Designing a minibinder for Holliday junction resolvase

A phenylalanine sits on a loop of Holliday junction resolvase, just after a serine and beside strands bearing valines and isoleucines. This surface of the DNA-cutting enzyme is the target for a helical minibinder of 87 residues. All the complexes described here are modelled, and every binding outcome is a prediction drawn from them rather than a measurement.

Target sequence: MKTKYKGYRVERKIKQNLEREGWIVVRAGGSFGKADLVCIKKGVCVFFQVKSTRKDKIYYKGYMGKMLEGFPFYVVVDFGYGDIEVFEPANVLEKGKGENFEEFIRKFC

Starting binder: SAEERAARRLRRELRRVLRRVERRHAKSPEERREMEAFIARVERASRRLPPENPVVILRVMILFARAALATGDFEGLRDQIDRLVPN

Folding the sequences together gives this model.
Amino acid sequence: MKTKYKGYRVERKIKQNLEREGWIVVRAGGSFGKADLVCIKKGVCVFFQVKSTRKDKIYYKGYMGKMLEGFPFYVVVDFGYGDIEVFEPANVLEKGKGENFEEFIRKFC
Amino acid sequence: SAEERAARRLRRELRRVLRRVERRHAKSPEERREMEAFIARVERASRRLPPENPVVILRVMILFARAALATGDFEGLRDQIDRLVPN
Repeated sequence: MKTKYKGYRVERKIKQNLEREGWIVVRAGGSFGKADLVCIKKGVCVFFQVKSTRKDKIYYKGYMGKMLEGFPFYVVVDFGYGDIEVFEPANVLEKGKGENFEEFIRKFC
Repeated sequence: SAEERAARRLRRELRRVLRRVERRHAKSPEERREMEAFIARVERASRRLPPENPVVILRVMILFARAALATGDFEGLRDQIDRLVPN
């Protein structure tokens, strides 16, 4: 699950879901380092790191701050089969313990 | 208004950072012309950003420009900023 192609597909799915809900979504790029996506809607900016797994948890090793450059930072995990969940950074991100992604992105006005 | 003043300050900062990208990383007169044309386009477009988001969008543009200043990746910067401004 570490190929550039597979990460691209999951990231693109997340981007498309956000855009469908009215978000402006831009890739952060490798130079930005800690996030995959920068997402903007109506005065709000959120950074996302995107992960995917078929297992019931991820041992997360990335950026651990709740804020990045003055904006909120979250980890989005695609567990497969339509289960996409949002987490604050933590060492272990367990399936079923996050917030539903679609509900999360809709609560911003 | 305070929001208009903040947006004007951020547009000045964005231009300043973009000119630093040009000075540090343009490798030819042609590339410098391309960067200058881009900077002028961004400056014009930044004055027409949607009124609900101008400060947030400008702050994000500045973040991208600062990253490009460090890396020299002008093509990536152009793509990122073009997604933030209308054509």

Each trial makes substitutions in the best binder so far, called the parent sequence, and is compared with it.

What happens with E4R + R83E, given that binder Glu4 has no lasting target contact and Arg83 lies near the like-charged target Lys15? Predicted affinity is about the same, so the parent sequence stays. Arg4 finds no partner, and Glu83 rests against target Val26. Removing the possible repulsion seems to offer little.

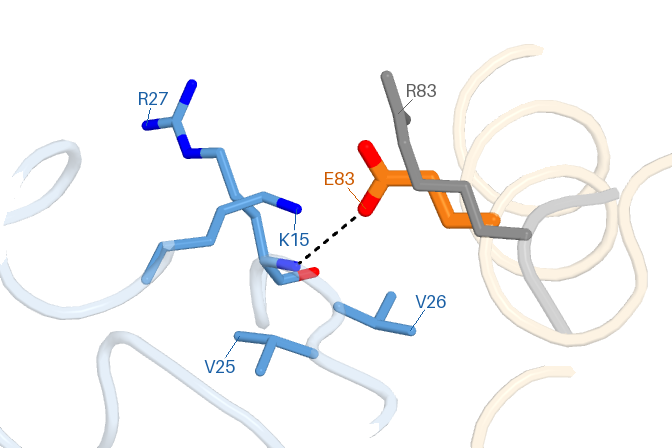
R83E beside target Lys15, Val25, Val26 and Arg27, with the old side chain gray, the new one orange and target residues blue. These views use one predicted model apiece and draw its polar contacts as dashes; some don't hold up in repeat predictions, and the text doesn't count them.

What about T71N + G76Q, where binder Thr71 grazes target Ser31 and Gly76 makes no regular contact? The pair is predicted to strengthen binding and enters the parent sequence. Asn71 has no steady partner, but Gln76 lies against target Gly29 and hydrogen-bonds to Ser31. Binder Val60, Leu63 and Phe64 also gain packing. Glutamine's reach and polar tip plausibly suit this loop, though neither substitution is tested alone.

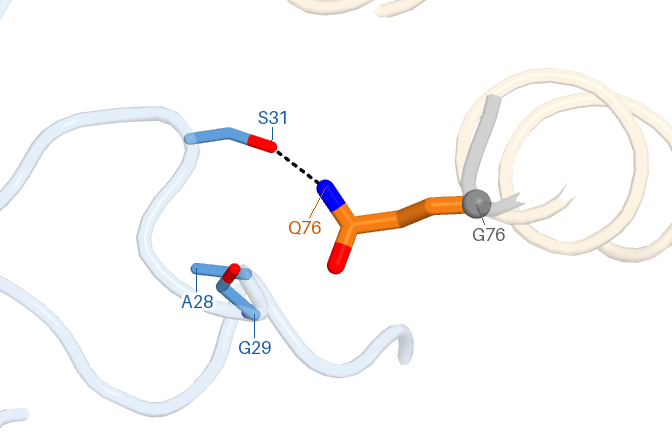
G76Q with target Ala28, Gly29 and Ser31.

Binder Gln80 hydrogen-bonds to target Ser31 and the backbone of Arg27 and Ala28, and both it and binder Arg83 touch target Val26. How does Q80R + R83H fare? Predicted affinity is far lower, and the pair is dropped. Arg80 loses the Ala28 bond, His83 only brushes the strand, and the packing just gained disappears. Glutamine's amide, which both donates and accepts hydrogen bonds, may fit this backbone better, but either substitution could be responsible.

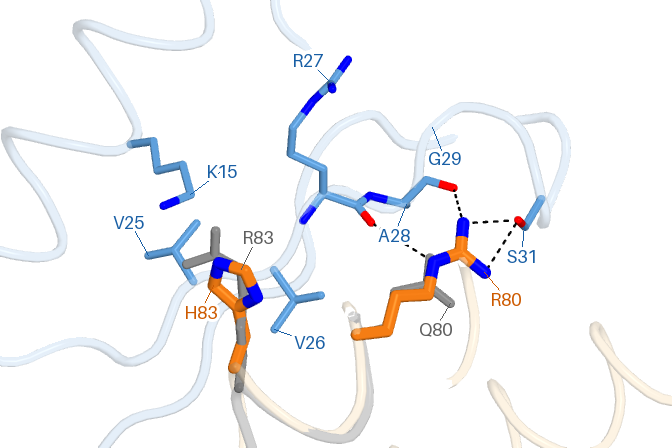
Q80R + R83H with target Lys15, Val25 through Gly29, and Ser31.

Does P29D + D82G matter, when neither original binder residue engages the target? Predicted binding is essentially unchanged, and the parent sequence stands. Neither replacement engages it either, which probably explains the result.

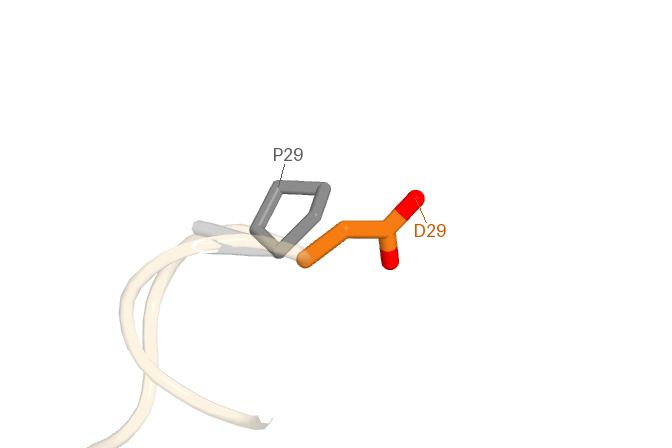
P29D, with no target residue near enough to draw.

In the binder's third helix, Arg59 leans on target Phe71, while Val60 nestles among target Val38, Ile40, Cys45 and Phe71. What does R59L + V60I do? The predicted effect is strongly negative, and the pair is discarded. The binder can no longer be placed reliably, so its new contacts are unknown. Isoleucine may crowd a snug site, or leucine may cover Phe71 less well than arginine.

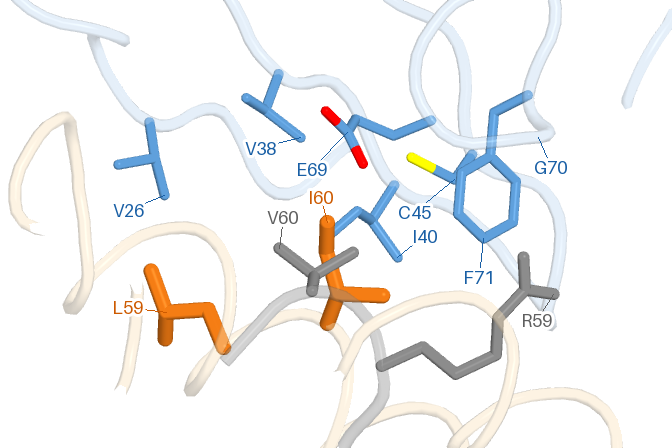
R59L + V60I with target residues including Val38, Ile40, Cys45 and Phe71.

What comes of A70E + D82G, at two binder positions without stable target contacts? The predicted effect is neutral, so neither is kept. The pair moves a negative charge between helices, apparently without giving it anything to bind.

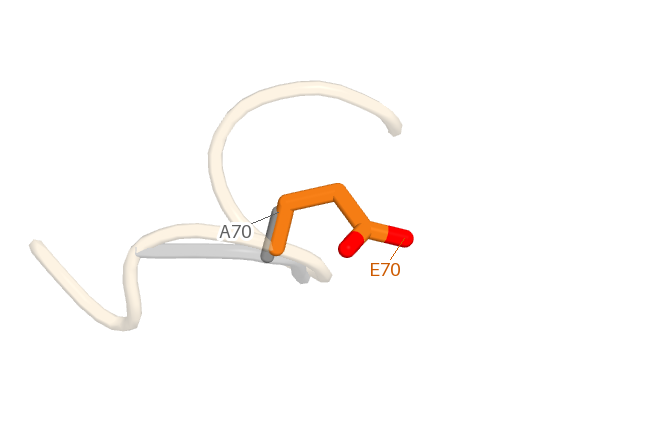
A70E, with no target residue within drawing range.

Binder Arg20 and Glu36 also lack target partners, so how does R20A + E36R compare? Predicted affinity holds level, and the parent sequence remains. The replacements form no steady contacts. Binder Leu63 loses target Phe71 and binder Phe64 loses target Ser31, suggesting that those particular contacts are dispensable here.

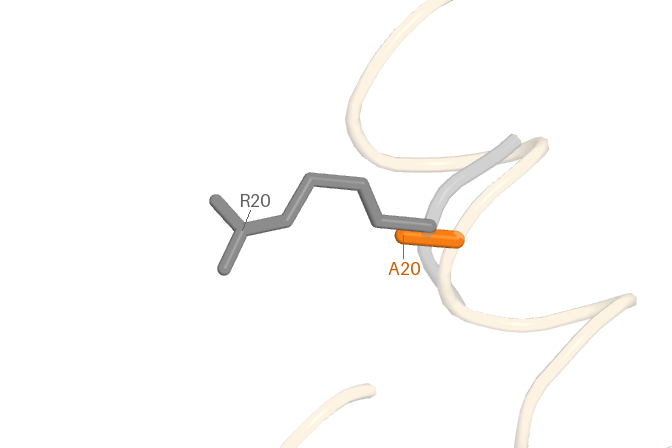
R20A, with no target residue close enough to show.

And R19E + E36R, which reverses two binder charges outside the interface? Again predicted binding hardly moves, and the pair is left behind. Both positions stay out of contact, the likely reason their charges matter little.

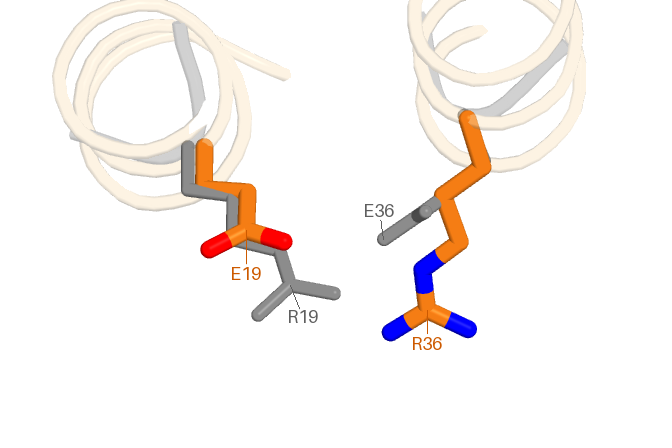
R19E + E36R, with no target residue in range.

Binder Pro54, at the start of the third helix, has no persistent target contact, and neither does Ala70. What follows from P54R + A70E? Predicted affinity is higher, and this becomes the parent sequence. Neither new side chain engages the target. However, binder Glu52 gains a backbone-to-backbone hydrogen bond with target Gly43, and binder Asn53 now touches target Ile40 and bonds to the Lys42 backbone. Replacing rigid proline may let the adjoining loop settle. That would fit the earlier neutral pair containing A70E, although P54R is never tested alone.

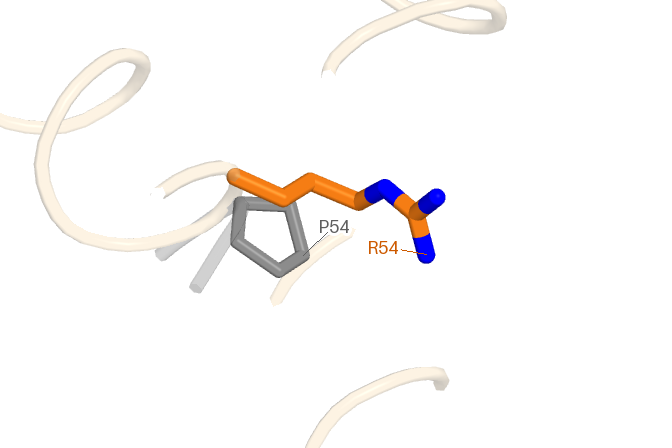
P54R, with no target residue near enough to appear.

How does E52Y + I57F turn out, given binder Glu52's backbone bond and binder Ile57's contact with target Ile40? It is predicted to weaken binding greatly and is set aside. Phe57 reaches target Ile24 as well as Ile40, but Tyr52 only skims Lys42 and Gly43, and binder Asn53 loses its recent gains. One or both rings may dislodge the loop.

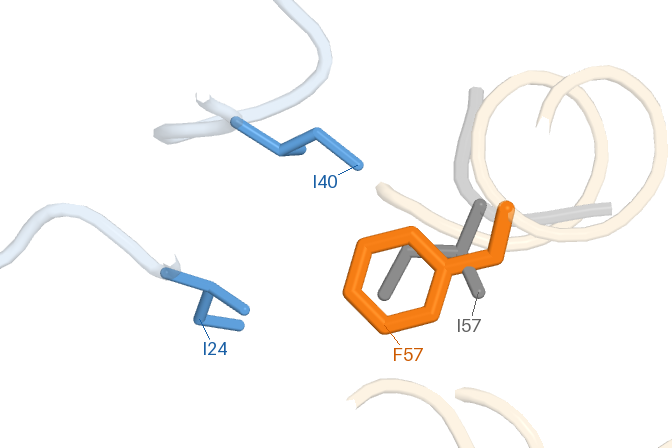
I57F with target Ile24 and Ile40.

Binder Ala6 has no target partner, whereas Asn53 touches target Ile40 and bonds to the backbone of Lys42 and Gly43. What does A6E + N53D bring? Predicted affinity is similar, leaving the parent sequence in place. Glu6 stays uninvolved, and Asp53 gives up Ile40 but keeps both backbone partners, which may be this position's main job.

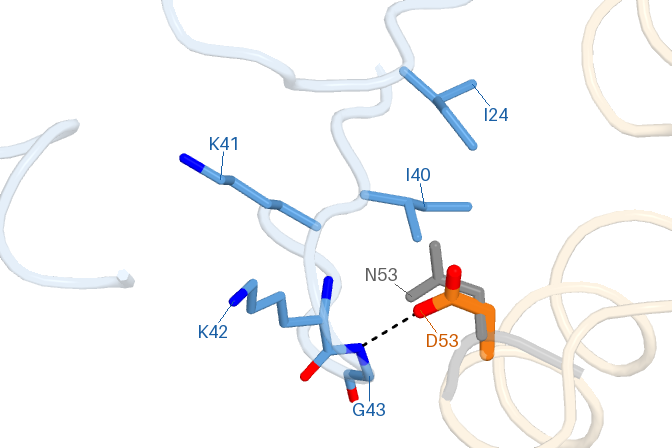
N53D with target Ile24 and Ile40 through Gly43.

Binder Arg83, still near target Lys15 and Val26, now forms a salt bridge with Glu19 and bonds to the Val25 backbone. With binder Arg59 resting on target Phe71, what does R59W + R83I do? Predicted binding changes little, and neither is adopted. Trp59 keeps Phe71 and Ile83 keeps only Val26, while some third-helix packing slips. Tryptophan's broad face may stand in for arginine's long chain and flat tip.

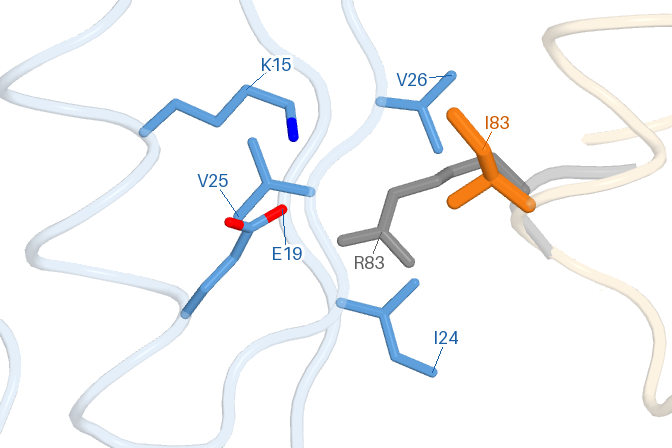
R83I with target Lys15, Glu19 and Ile24 through Val26.

What about R59G + L63Y, when both binder residues touch target Phe71, and Leu63 also meets target Phe32 and Glu69? Predicted affinity is much lower, so the parent sequence is retained. Tyr63 reaches target Phe47, but binder positions 59, 60 and 63 all lose Phe71, and positions 53 and 57 lose Ile40. Uncovering these hydrophobic residues is a plausible cause, with the blame unresolved between the substitutions.

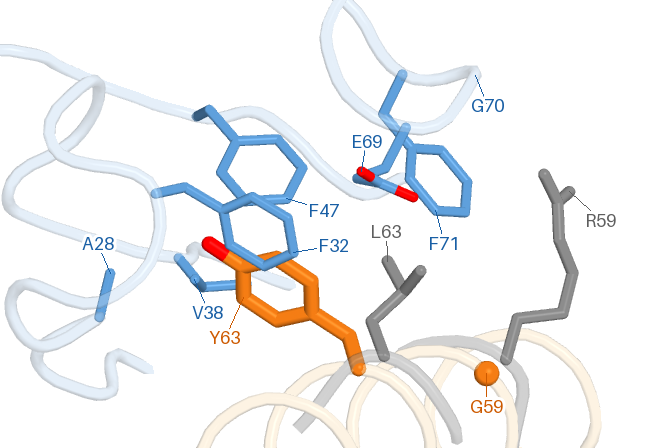
R59G + L63Y with target residues including Phe32, Phe47, Glu69 and Phe71.

Binder Phe64 fits among target Val26, Ser31, Phe32 and Val38. How does F64M + R83W fare, replacing that ring and the arginine paired with target Glu19? The predicted effect is negative, and the pair is dropped. Met64 keeps only Val26 and Phe32, and Trp83 only Val26. Flexible methionine may fill the hollow less completely, though tryptophan could contribute too.

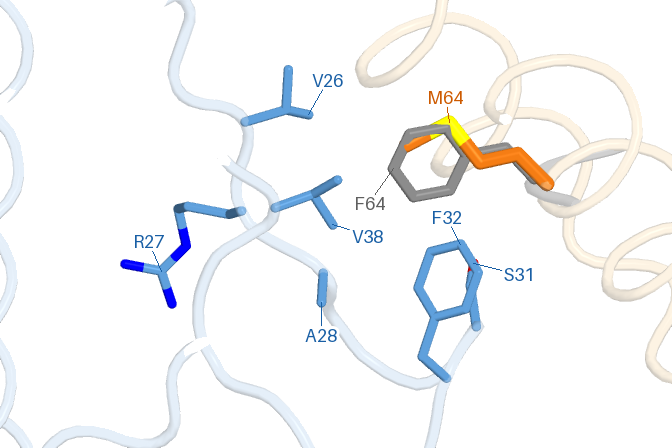
F64M with target residues including Val26, Ser31, Phe32 and Val38.

Binder Arg59 meets target Phe71, and binder Leu84 meets target Val26. What results from R59L + L84Y? It is predicted to weaken binding sharply and is not kept. No trustworthy bound arrangement emerges, so contacts cannot explain the loss. Both pairs containing R59L behave this way, casting suspicion on leucine without clearing the bulkier tyrosine.

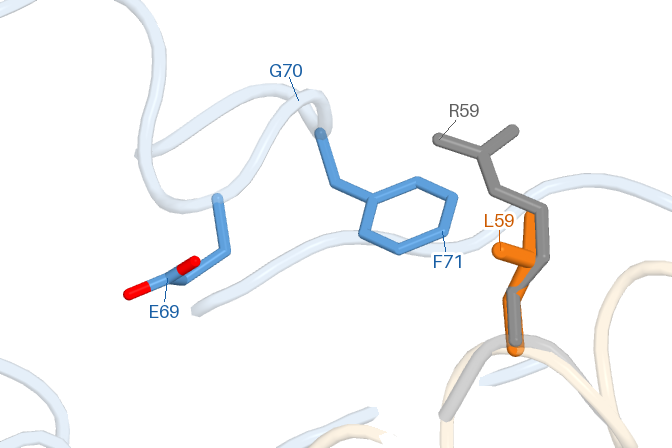
R59L laid onto the earlier design's pose, with target Glu69, Gly70 and Phe71.

What does E36R + R83D do, reversing the charges of the binder's unengaged Glu36 and its salt-bridging Arg83? Predicted affinity stays roughly level, and the parent sequence continues. Arg36 has no partner, and Asp83 touches only target Val26. The polar contacts of Arg83 seem to add little overall, perhaps because repulsion from target Lys15 offsets them.

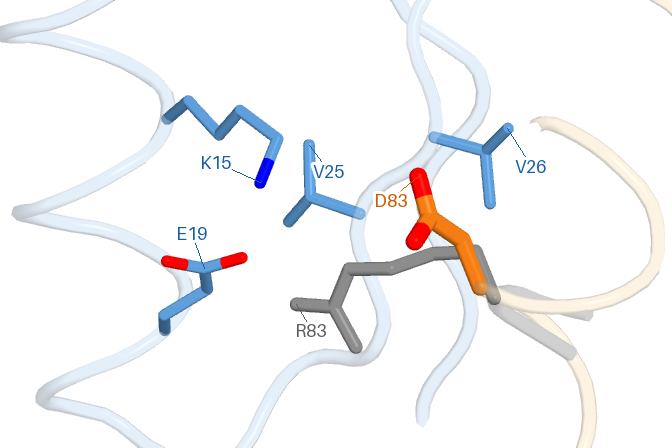
R83D with target Lys15, Glu19, Val25 and Val26.

And E36R + N53D, which pairs that same outlying position with the binder asparagine touching target Ile40, Lys42 and Gly43? There is no clear predicted effect, so neither is carried forward. Asp53 keeps its backbone bonds, although the Ile40 contact, binder Glu52's bond and binder Leu63's contact with target Phe71 lapse. The remaining bonds may suffice to hold the loop.

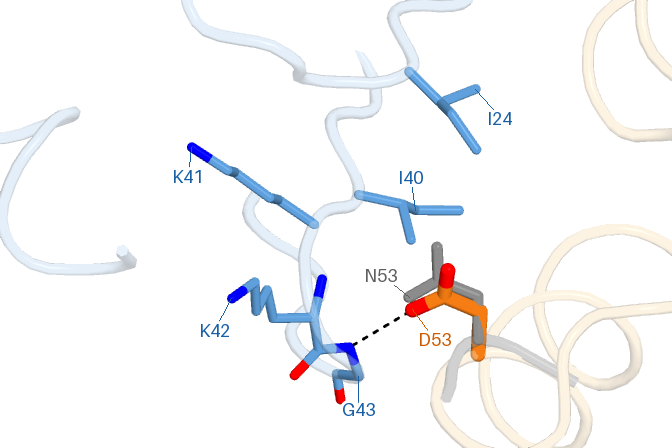
N53D beside target Ile24, Ile40, Lys41, Lys42 and Gly43.

The best design overall comes from the ninth trial and carries P54R + A70E + T71N + G76Q. Its predicted affinity is far higher than the starting binder's, and its interface is modelled with confidence.

Final binder: SAEERAARRLRRELRRVLRRVERRHAKSPEERREMEAFIARVERASRRLPPENRVVILRVMILFARAALENGDFEQLRDQIDRLVPN

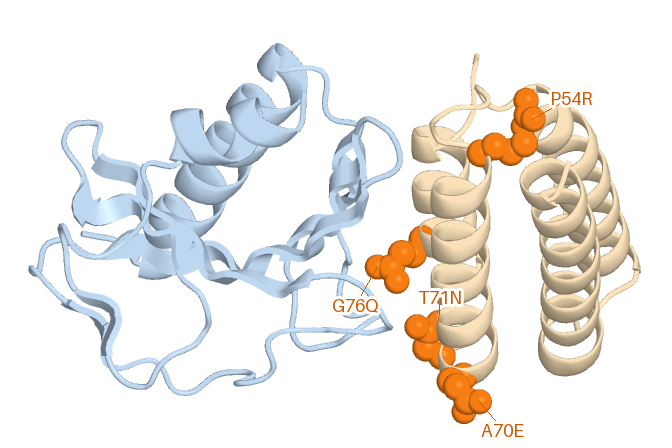
The whole final complex, with the target pale blue, the binder pale orange and side chains that differ from the start as orange spheres.

The predictions favor a closely fitted hydrophobic center. Binder Val56, Ile57 and Val60 supply compact aliphatic side chains around target Ile40, binder Leu63 and aromatic Phe64 cover target Phe32, and binder Leu84 meets target Val26. At binder position 59, a long or broad side chain, arginine or tryptophan, suits target Phe71.

Around that center, they favor hydrogen bonding: glutamines at binder positions 76 and 80 for the target stretch from Arg27 to Ser31, and asparagine or aspartate at 53 for the backbone of target Lys42 and Gly43, possibly helped by removing binder Pro54. Binder position 83 accepts either charge or isoleucine, each touching target Val26. With the caution that every substitution is tested in a pair, the predictions argue against leucine or glycine at binder position 59, methionine at 64, arginine at 80, and added bulk at 52, 57, 60, 63 or 84.